Client: The target is a GNAT acetyltransferase domain-containing protein from Lachnospiraceae.

Target sequence: MKNAIEFRCIRENELGLLKDFLYEAIFIPKGVEPPSRDIVEKPELRVYTDGFGTKSGDNCLVAIHDGKIVGAVWTRIMNENDEEFIMVCEL

Starting minibinder sequence: SRREEPLAPGVRVVAEGNTLTVVADDADDRERTRVIPLSDDLVLVIEGYILRSRRTGRRYIYPRLYLVRQ

The predicted pose of the binder on its target:
Amino acid sequence: MKNAIEFRCIRENELGLLKDFLYEAIFIPKGVEPPSRDIVEKPELRVYTDGFGTKSGDNCLVAIHDGKIVGAVWTRIMNENDEEFIMVCEL
Amino acid sequence: SRREEPLAPGVRVVAEGNTLTVVADDADDRERTRVIPLSDDLVLVIEGYILRSRRTGRRYIYPRLYLVRQ
């Protein structure tokens, strides 16, 4: 029987993966060398992952296939009136 | 097979094949785009799409992140 994709909440000990998920969410067109992983440390991107799990509204689901995380989707309430973001990563 | 999970009020994530998709009650095409230089000829683009819950009126930013060579 083939394994289906399942969703579960990210675990506390997995929160360190969010920077990797953010990097993988960046589309890199053909012919462009992948950037340094330091790109996720830029102020404009750090807001999506810094201190994740410590703010109200921080939620993350991971997609599991064959015992492995193959994707993630996470939300965070931003401190502006009209912003709560949703990020999706496919590995 | 197709799997679906609520993520936020009025917003679901759907897994089908190798693809994850965010599905919302309504979408507002209003965009907030930021362009961040990486090097002399490469920029990072952050395109925010607005998703809206009909039930709560709550708005969500769905950022798309991509590189562009200039």
């Amino acid at each position: 029987m083939k394994n289906a994709i399942e969703f579960r909440c990210i675990r506390e000990n997995e929160l360190g993966l969010l920077k990797d998920f953010l990097y993988e969410a960046i589309f890199i067109p053909k012919g462009v060398e992948p950037p340094s992983r330091d790109i996720v440390e830029k102020p404009e991107l750090r807001v999506y992952t810094d201190g994740f799990g410590t703010k109200s509204g921080d939620n993350c689901l991971v997609a599991i296939h064959d015992g492995k995380i193959v994707g993630a989707v996470w939300t965070r309430i931003m401190n502006e009136n009209d912003e709560e973001f949703i990020m999706v990563c496919e590995l | 097979s197709r799997r679906e999970e609520p993520l936020a009020p009025g917003v679901r994530v759907v897994a089908e094949g190798n693809t994850l998709t965010v599905v919302a009650d309504d979408a507002d095409d209003r965009e907030r785009t930021r362009v961040i230089p990486l090097s002399d000829d490469l920029v990072l683009v952050i395109e925010g799409y607005i998703l809206r819950s009909r039930r709560t009126g709550r708005r969500y930013i769905y950022p798309r992140l991509y590189l562009v060579r200039q």

Consultant: Every structure and binding outcome here is a prediction, with no measurement behind it.

Client: Is A15S harmful or helpful to the complex with the target?

Consultant: Harmful, by prediction. Binder Ala15, on strand 2, rests against target Ile5 and Phe7. Serine keeps both neighbors, so the likely cost is placing a polar hydroxyl against two hydrophobic side chains.

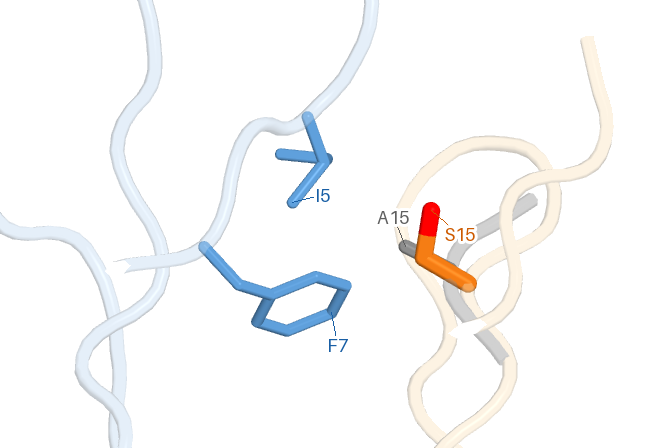
A15S with target Ile5 and Phe7, showing the old side chain in gray, the new one in orange and target residues in blue. Each close-up shows one of several predicted models, with close polar atoms joined by dashes; the text goes by what most predictions agree on, which may be fewer bonds.

Client: Where does the R69F mutant land relative to the working design?

Consultant: Below it in predicted binding. Binder Arg69, on strand 6, only grazes target Gly31 and Val32. Phenylalanine merely brushes Val32, and binder Leu42 loses its contact there. The ring apparently finds no surface to cover.

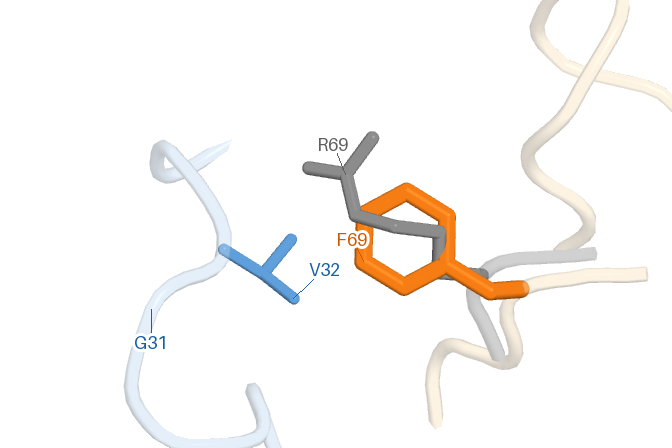
R69F beside target Gly31 and Val32.

Client: Would P63V help or hurt the interaction with the target?

Consultant: It is predicted to help, and it joins the working design. Binder Pro63, on strand 6, touches target Tyr48 and Met87. Valine keeps both, adds target Phe85 and forms a backbone hydrogen bond with target Ile86. Proline lacks an amide hydrogen, so valine plausibly extends the pairing between the two proteins' strands. The gain comes despite a lost salt bridge between binder Arg32 and target Glu80.

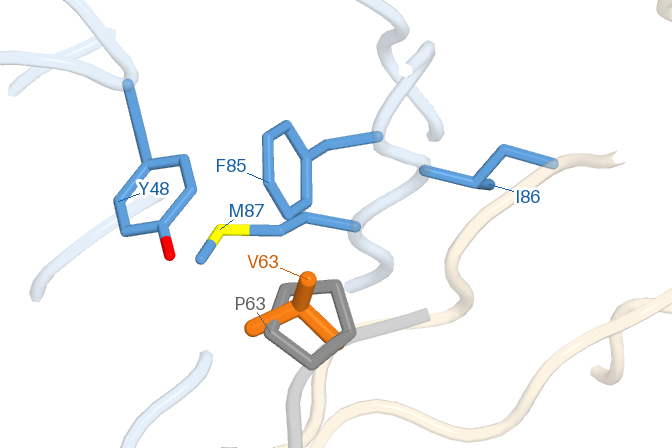
P63V with target Tyr48, Phe85, Ile86 and Met87.

Client: Would ordering V11R give me a better binder than I have now?

Consultant: No, expect a much worse one. On strand 2, binder Val11 hardly reaches target Ile86, whereas arginine lies against it. Binder Arg59 and Tyr62 also gain contacts, so the contacts don't explain the drop. Putting a charge beside a hydrophobic side chain may be responsible.

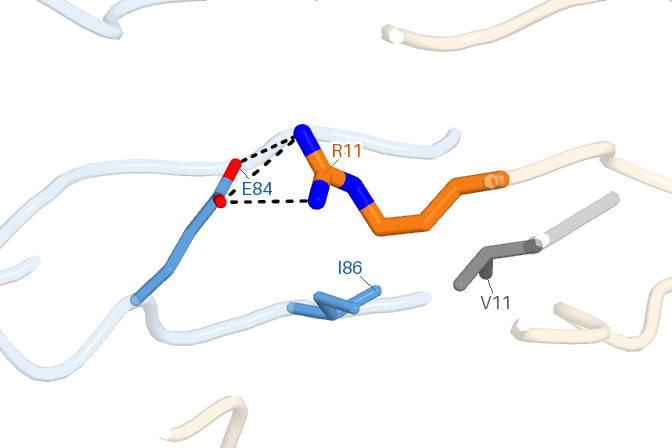
V11R near target Glu84 and Ile86.

Client: Is L20W harmful or helpful to the complex?

Consultant: Very harmful, as modelled. Binder Leu20, on strand 3, nestles among target Phe7, Ala63, Gly71, Ala72 and Val88, with a backbone hydrogen bond to target Glu90. Tryptophan also reaches target Ile5 and Val73 but loses that bond. It touches more residues, yet is probably too bulky to sit comfortably.

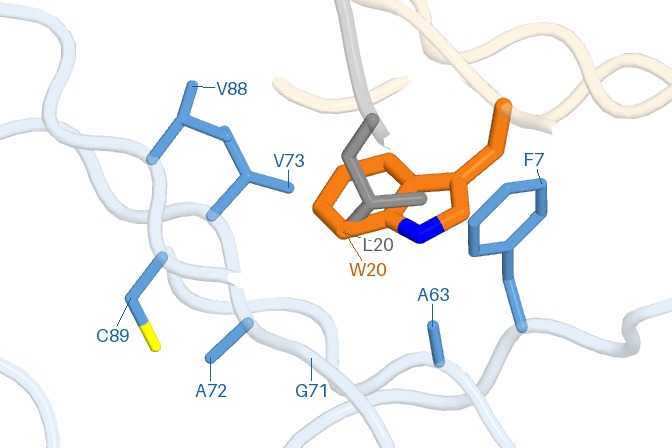
L20W among target Phe7, Ala63, Gly71, Ala72, Val73 and Val88.

Client: Where does V13M land against the working design?

Consultant: Far below it, the predictions say. Binder Val13, on strand 2, meets target Phe7 and Val73, as does methionine. Nearby, however, binder Glu5, Ala15 and Leu20 lose target Leu61, Phe7 and Ala72, respectively. The longer side chain may push its neighbors out of place.

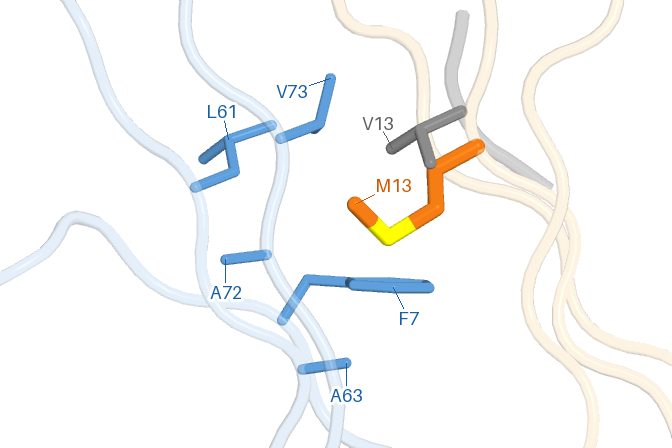
V13M with target Phe7, Leu61, Ala72 and Val73.

Client: Would L65V help or hurt the interaction?

Consultant: It is expected to hurt. Binder Leu65, on strand 6, reaches target Ala25, Ile26, Leu45 and Met87. Valine preserves the backbone hydrogen bond with target Phe27 but gives up Ala25 and Met87. It seems too short to span this hydrophobic patch.

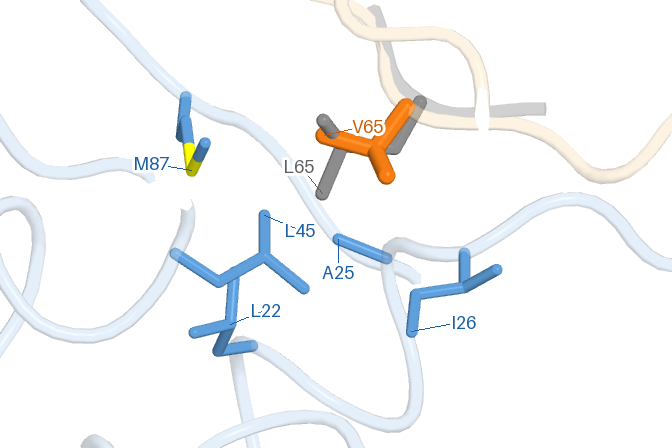
L65V with target Ala25, Ile26, Leu45 and Met87.

Client: Would ordering A15V get me a better binder?

Consultant: No, its predicted binding is much worse. Valine keeps target Phe7 but loses Ile5, while binder Leu20 comes away from target Ala63 and Gly71. That suggests a tight space where even a small branched side chain props the surfaces apart.

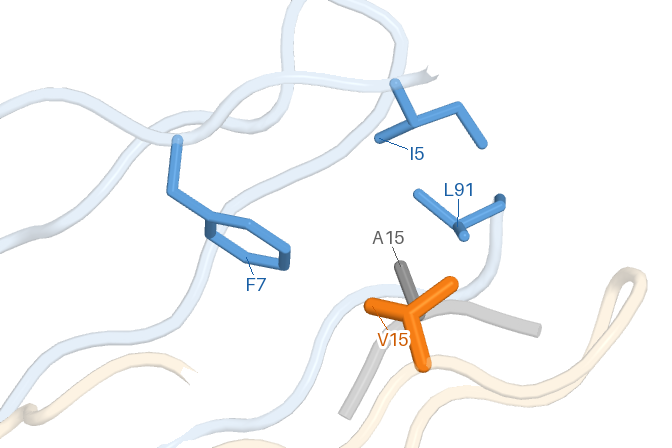
A15V beside target Ile5, Phe7 and Leu91.

Client: Is R3L harmful or helpful?

Consultant: Harmful in the computed complex. Binder Arg3, on strand 1, donates a hydrogen bond to the backbone of target Ile5. Leucine trades that for nonpolar contact with target Ile5 and Phe7, which apparently doesn't repay the loss.

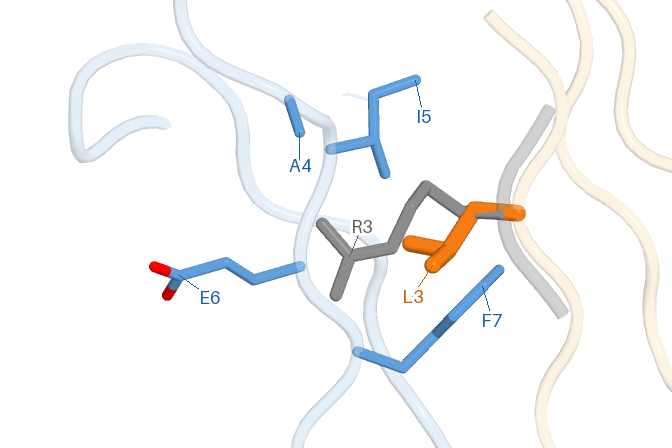
R3L with target Ala4, Ile5, Glu6 and Phe7.

Client: Where does the L20F mutant fall relative to the working design?

Consultant: Far below it, by prediction. Phenylalanine retains most of leucine's neighbors but loses target Ala72, and it touches target Glu90 without the backbone hydrogen bond. As with tryptophan, a rigid ring seems a poor match for this pocket.

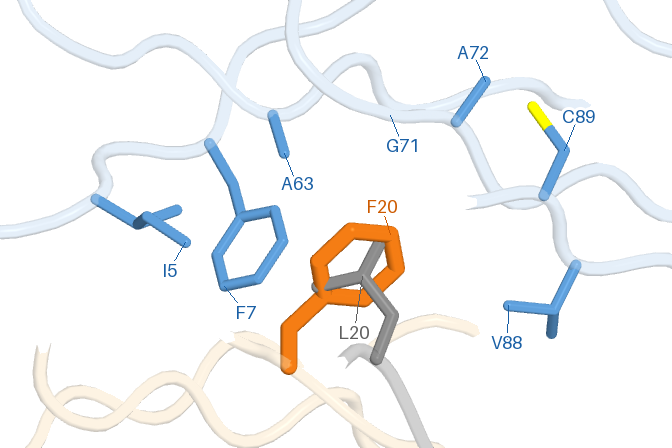
L20F among target Phe7, Ala63, Gly71, Ala72 and Val88.

Client: Would A15I help or hurt?

Consultant: It is predicted to hurt badly. Like valine, isoleucine keeps target Phe7 and loses Ile5. Binder Glu5, Leu7 and Leu20 each shed a contact too. Extra hydrophobic bulk at this position again appears to disturb the surrounding fit.

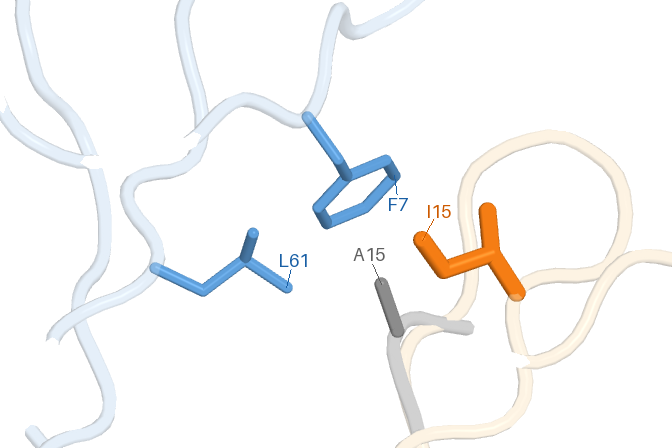
A15I with target Phe7 and Leu61, the old binder overlaid on the new pose.

Client: Would ordering V13L give me a better binder?

Consultant: No, expect an equivalent one, so the working design keeps Val13. Leucine still meets target Phe7 and Val73, though binder Glu5, Leu7 and Leu20 each drop a contact. Methionine causes similar losses and fares far worse, a difference the contacts don't explain.

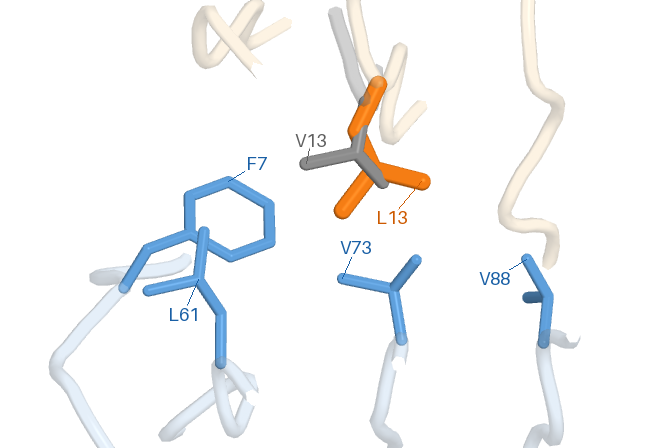
V13L with target Phe7, Leu61, Val73 and Val88.

Client: Is R3E harmful or helpful to the complex?

Consultant: Harmful, as modelled. Glutamate touches target Ile5, but its carboxylate cannot donate the hydrogen bond that arginine makes to that backbone. Both a nonpolar and an acidic substitution fall short, which points to the missing donor as their shared problem.

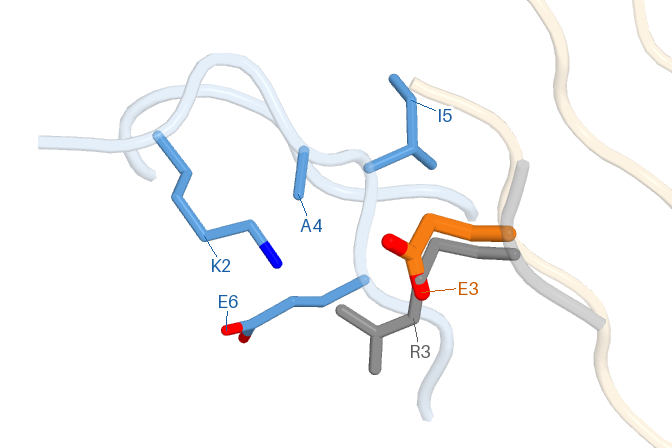
R3E near target Lys2, Ala4, Ile5 and Glu6.

Client: Where does I36R land relative to the working design?

Consultant: Far below it in predicted binding. Binder Ile36, on strand 4, leans on target Glu44. Despite its opposite charge, arginine forms no salt bridge and scarcely meets that glutamate, and binder Arg34 loses its contact there as well. Close packing probably matters more here than added charge.

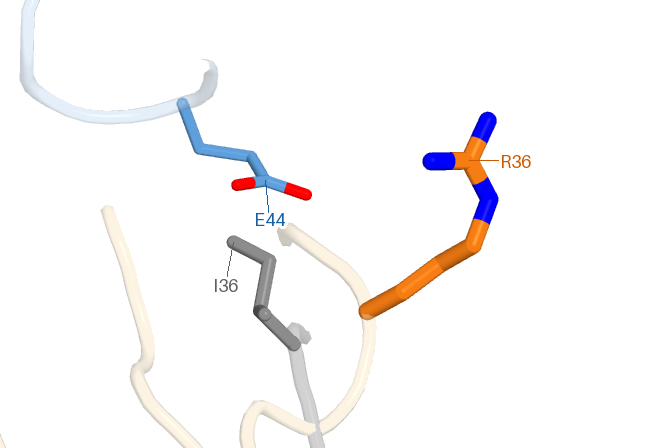
I36R beside target Glu44.

Client: Would I61G help or hurt the interaction?

Consultant: Hurt, and severely, the predictions say. Binder Ile61, on strand 6, lies against target Glu83 and Phe85 while its backbone hydrogen-bonds with target Glu84 and Ile86. Glycine keeps those bonds but has no side chain to pack. Its flexibility may also weaken the strand.

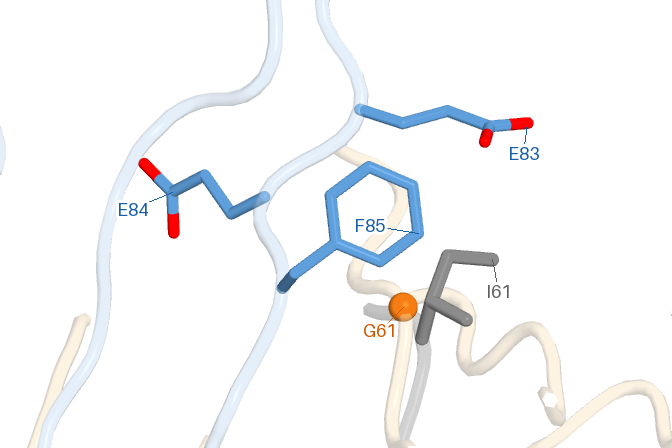
I61G with target Glu83, Glu84 and Phe85.

Client: Would ordering L20V improve on the binder I have?

Consultant: No, it is predicted to be much worse. Valine only skims target Ala63, Val73 and Glu90, losing leucine's close packing and backbone hydrogen bond. Together with the aromatic mutants, this suggests a pocket selective for both size and shape.

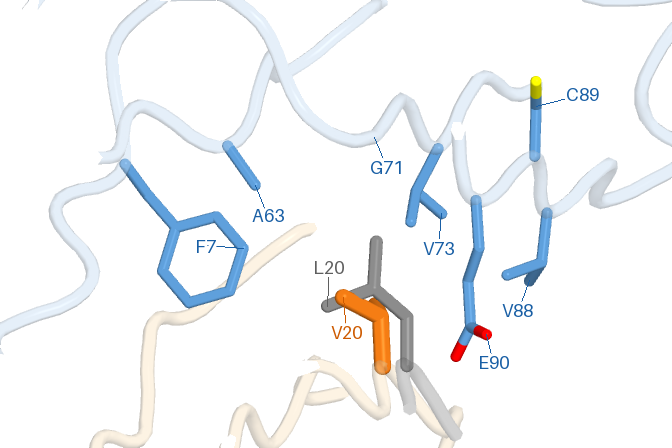
L20V among target Phe7, Ala63, Gly71, Val73, Val88 and Glu90.

Client: Is V63L harmful or helpful?

Consultant: Harmful, by prediction. Leucine holds target Tyr48 and Met87 but loses Phe85 and the backbone hydrogen bond with Ile86, just what valine gains over proline. An amide hydrogen alone therefore seems insufficient; valine's beta-branched shape, which favors strands, probably matters too.

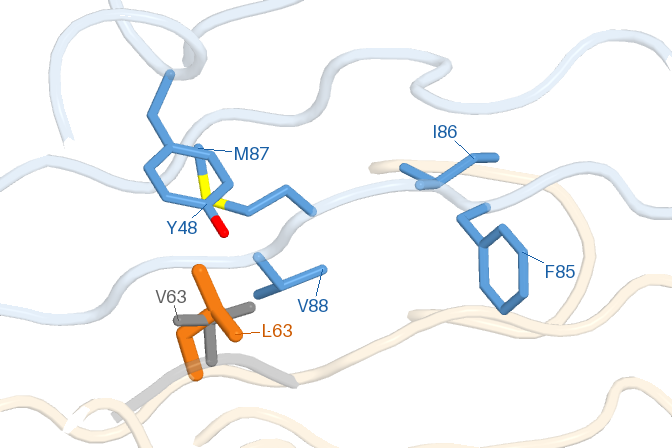
V63L with target Tyr48, Phe85, Ile86 and Met87.

Client: Where does the N18R mutant land against the working design?

Consultant: Above it in predicted binding, so the substitution is carried forward. Binder Asn18, in a loop, makes only glancing contact with target Glu90. Arginine hydrogen-bonds to target His65 and rests on target Val70. Its length likely lets the polar tip reach a partner while the stem covers nonpolar surface.

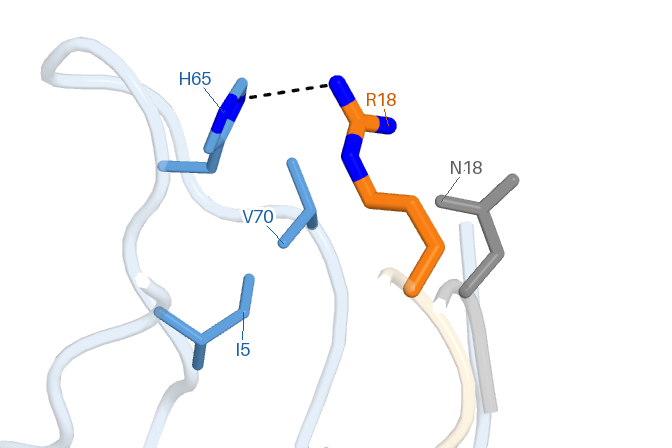
N18R with target Ile5, His65 and Val70.

Client: Would ordering D28L give me a better binder than I have now?

Consultant: No, expect an equivalent binder, so Asp28 stays. Neither side chain makes lasting contact with the target from this binder loop. Binder Glu31 comes close to the similarly charged target Glu83, with no evident net effect.

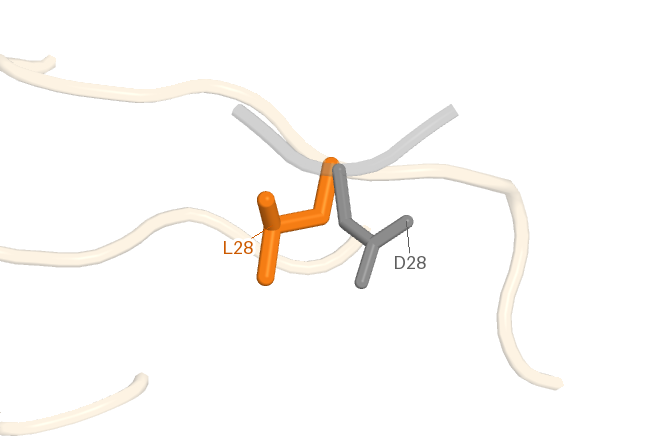
D28L, with no target residue close enough to draw.

Client: Which design comes out best overall?

Consultant: P63V+N18R, which is predicted to bind far better than the starting design and has a confidently modelled interface.

Final sequence: SRREEPLAPGVRVVAEGRTLTVVADDADDRERTRVIPLSDDLVLVIEGYILRSRRTGRRYIYVRLYLVRQ

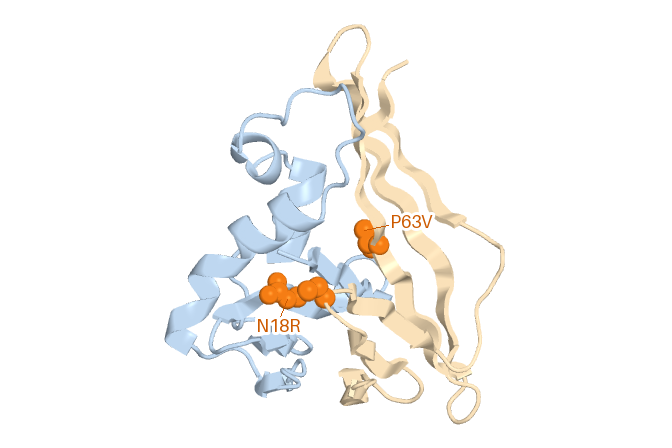
The whole final complex, with the target pale blue, the binder pale orange and the substituted binder side chains Arg18 and Val63 as orange spheres.

Client: What does this target want from a binder?

Consultant: The predictions favor a strand that pairs with the target's backbone at Glu84, Ile86 and Phe27, supported by well-fitted hydrophobic side chains. On the binder, that means Ile61 and Val63 against target Phe85, and Leu65 long enough to reach target Ala25 and Met87.

Around target Phe7, they favor leucine at binder position 20, a small alanine at 15, and valine or leucine at 13. Elsewhere, they prefer binder Ile36 against target Glu44, and arginines at binder positions 3 and 18, hydrogen-bonding to the target's Ile5 backbone and His65.

They disfavor rings or a shorter side chain at binder position 20, a hydroxyl or added bulk at 15, methionine at 13, arginine at 11 or 36, and phenylalanine at 69. Along the pairing strand, they argue against proline or leucine at 63 and against trimming the side chains at 61 and 65.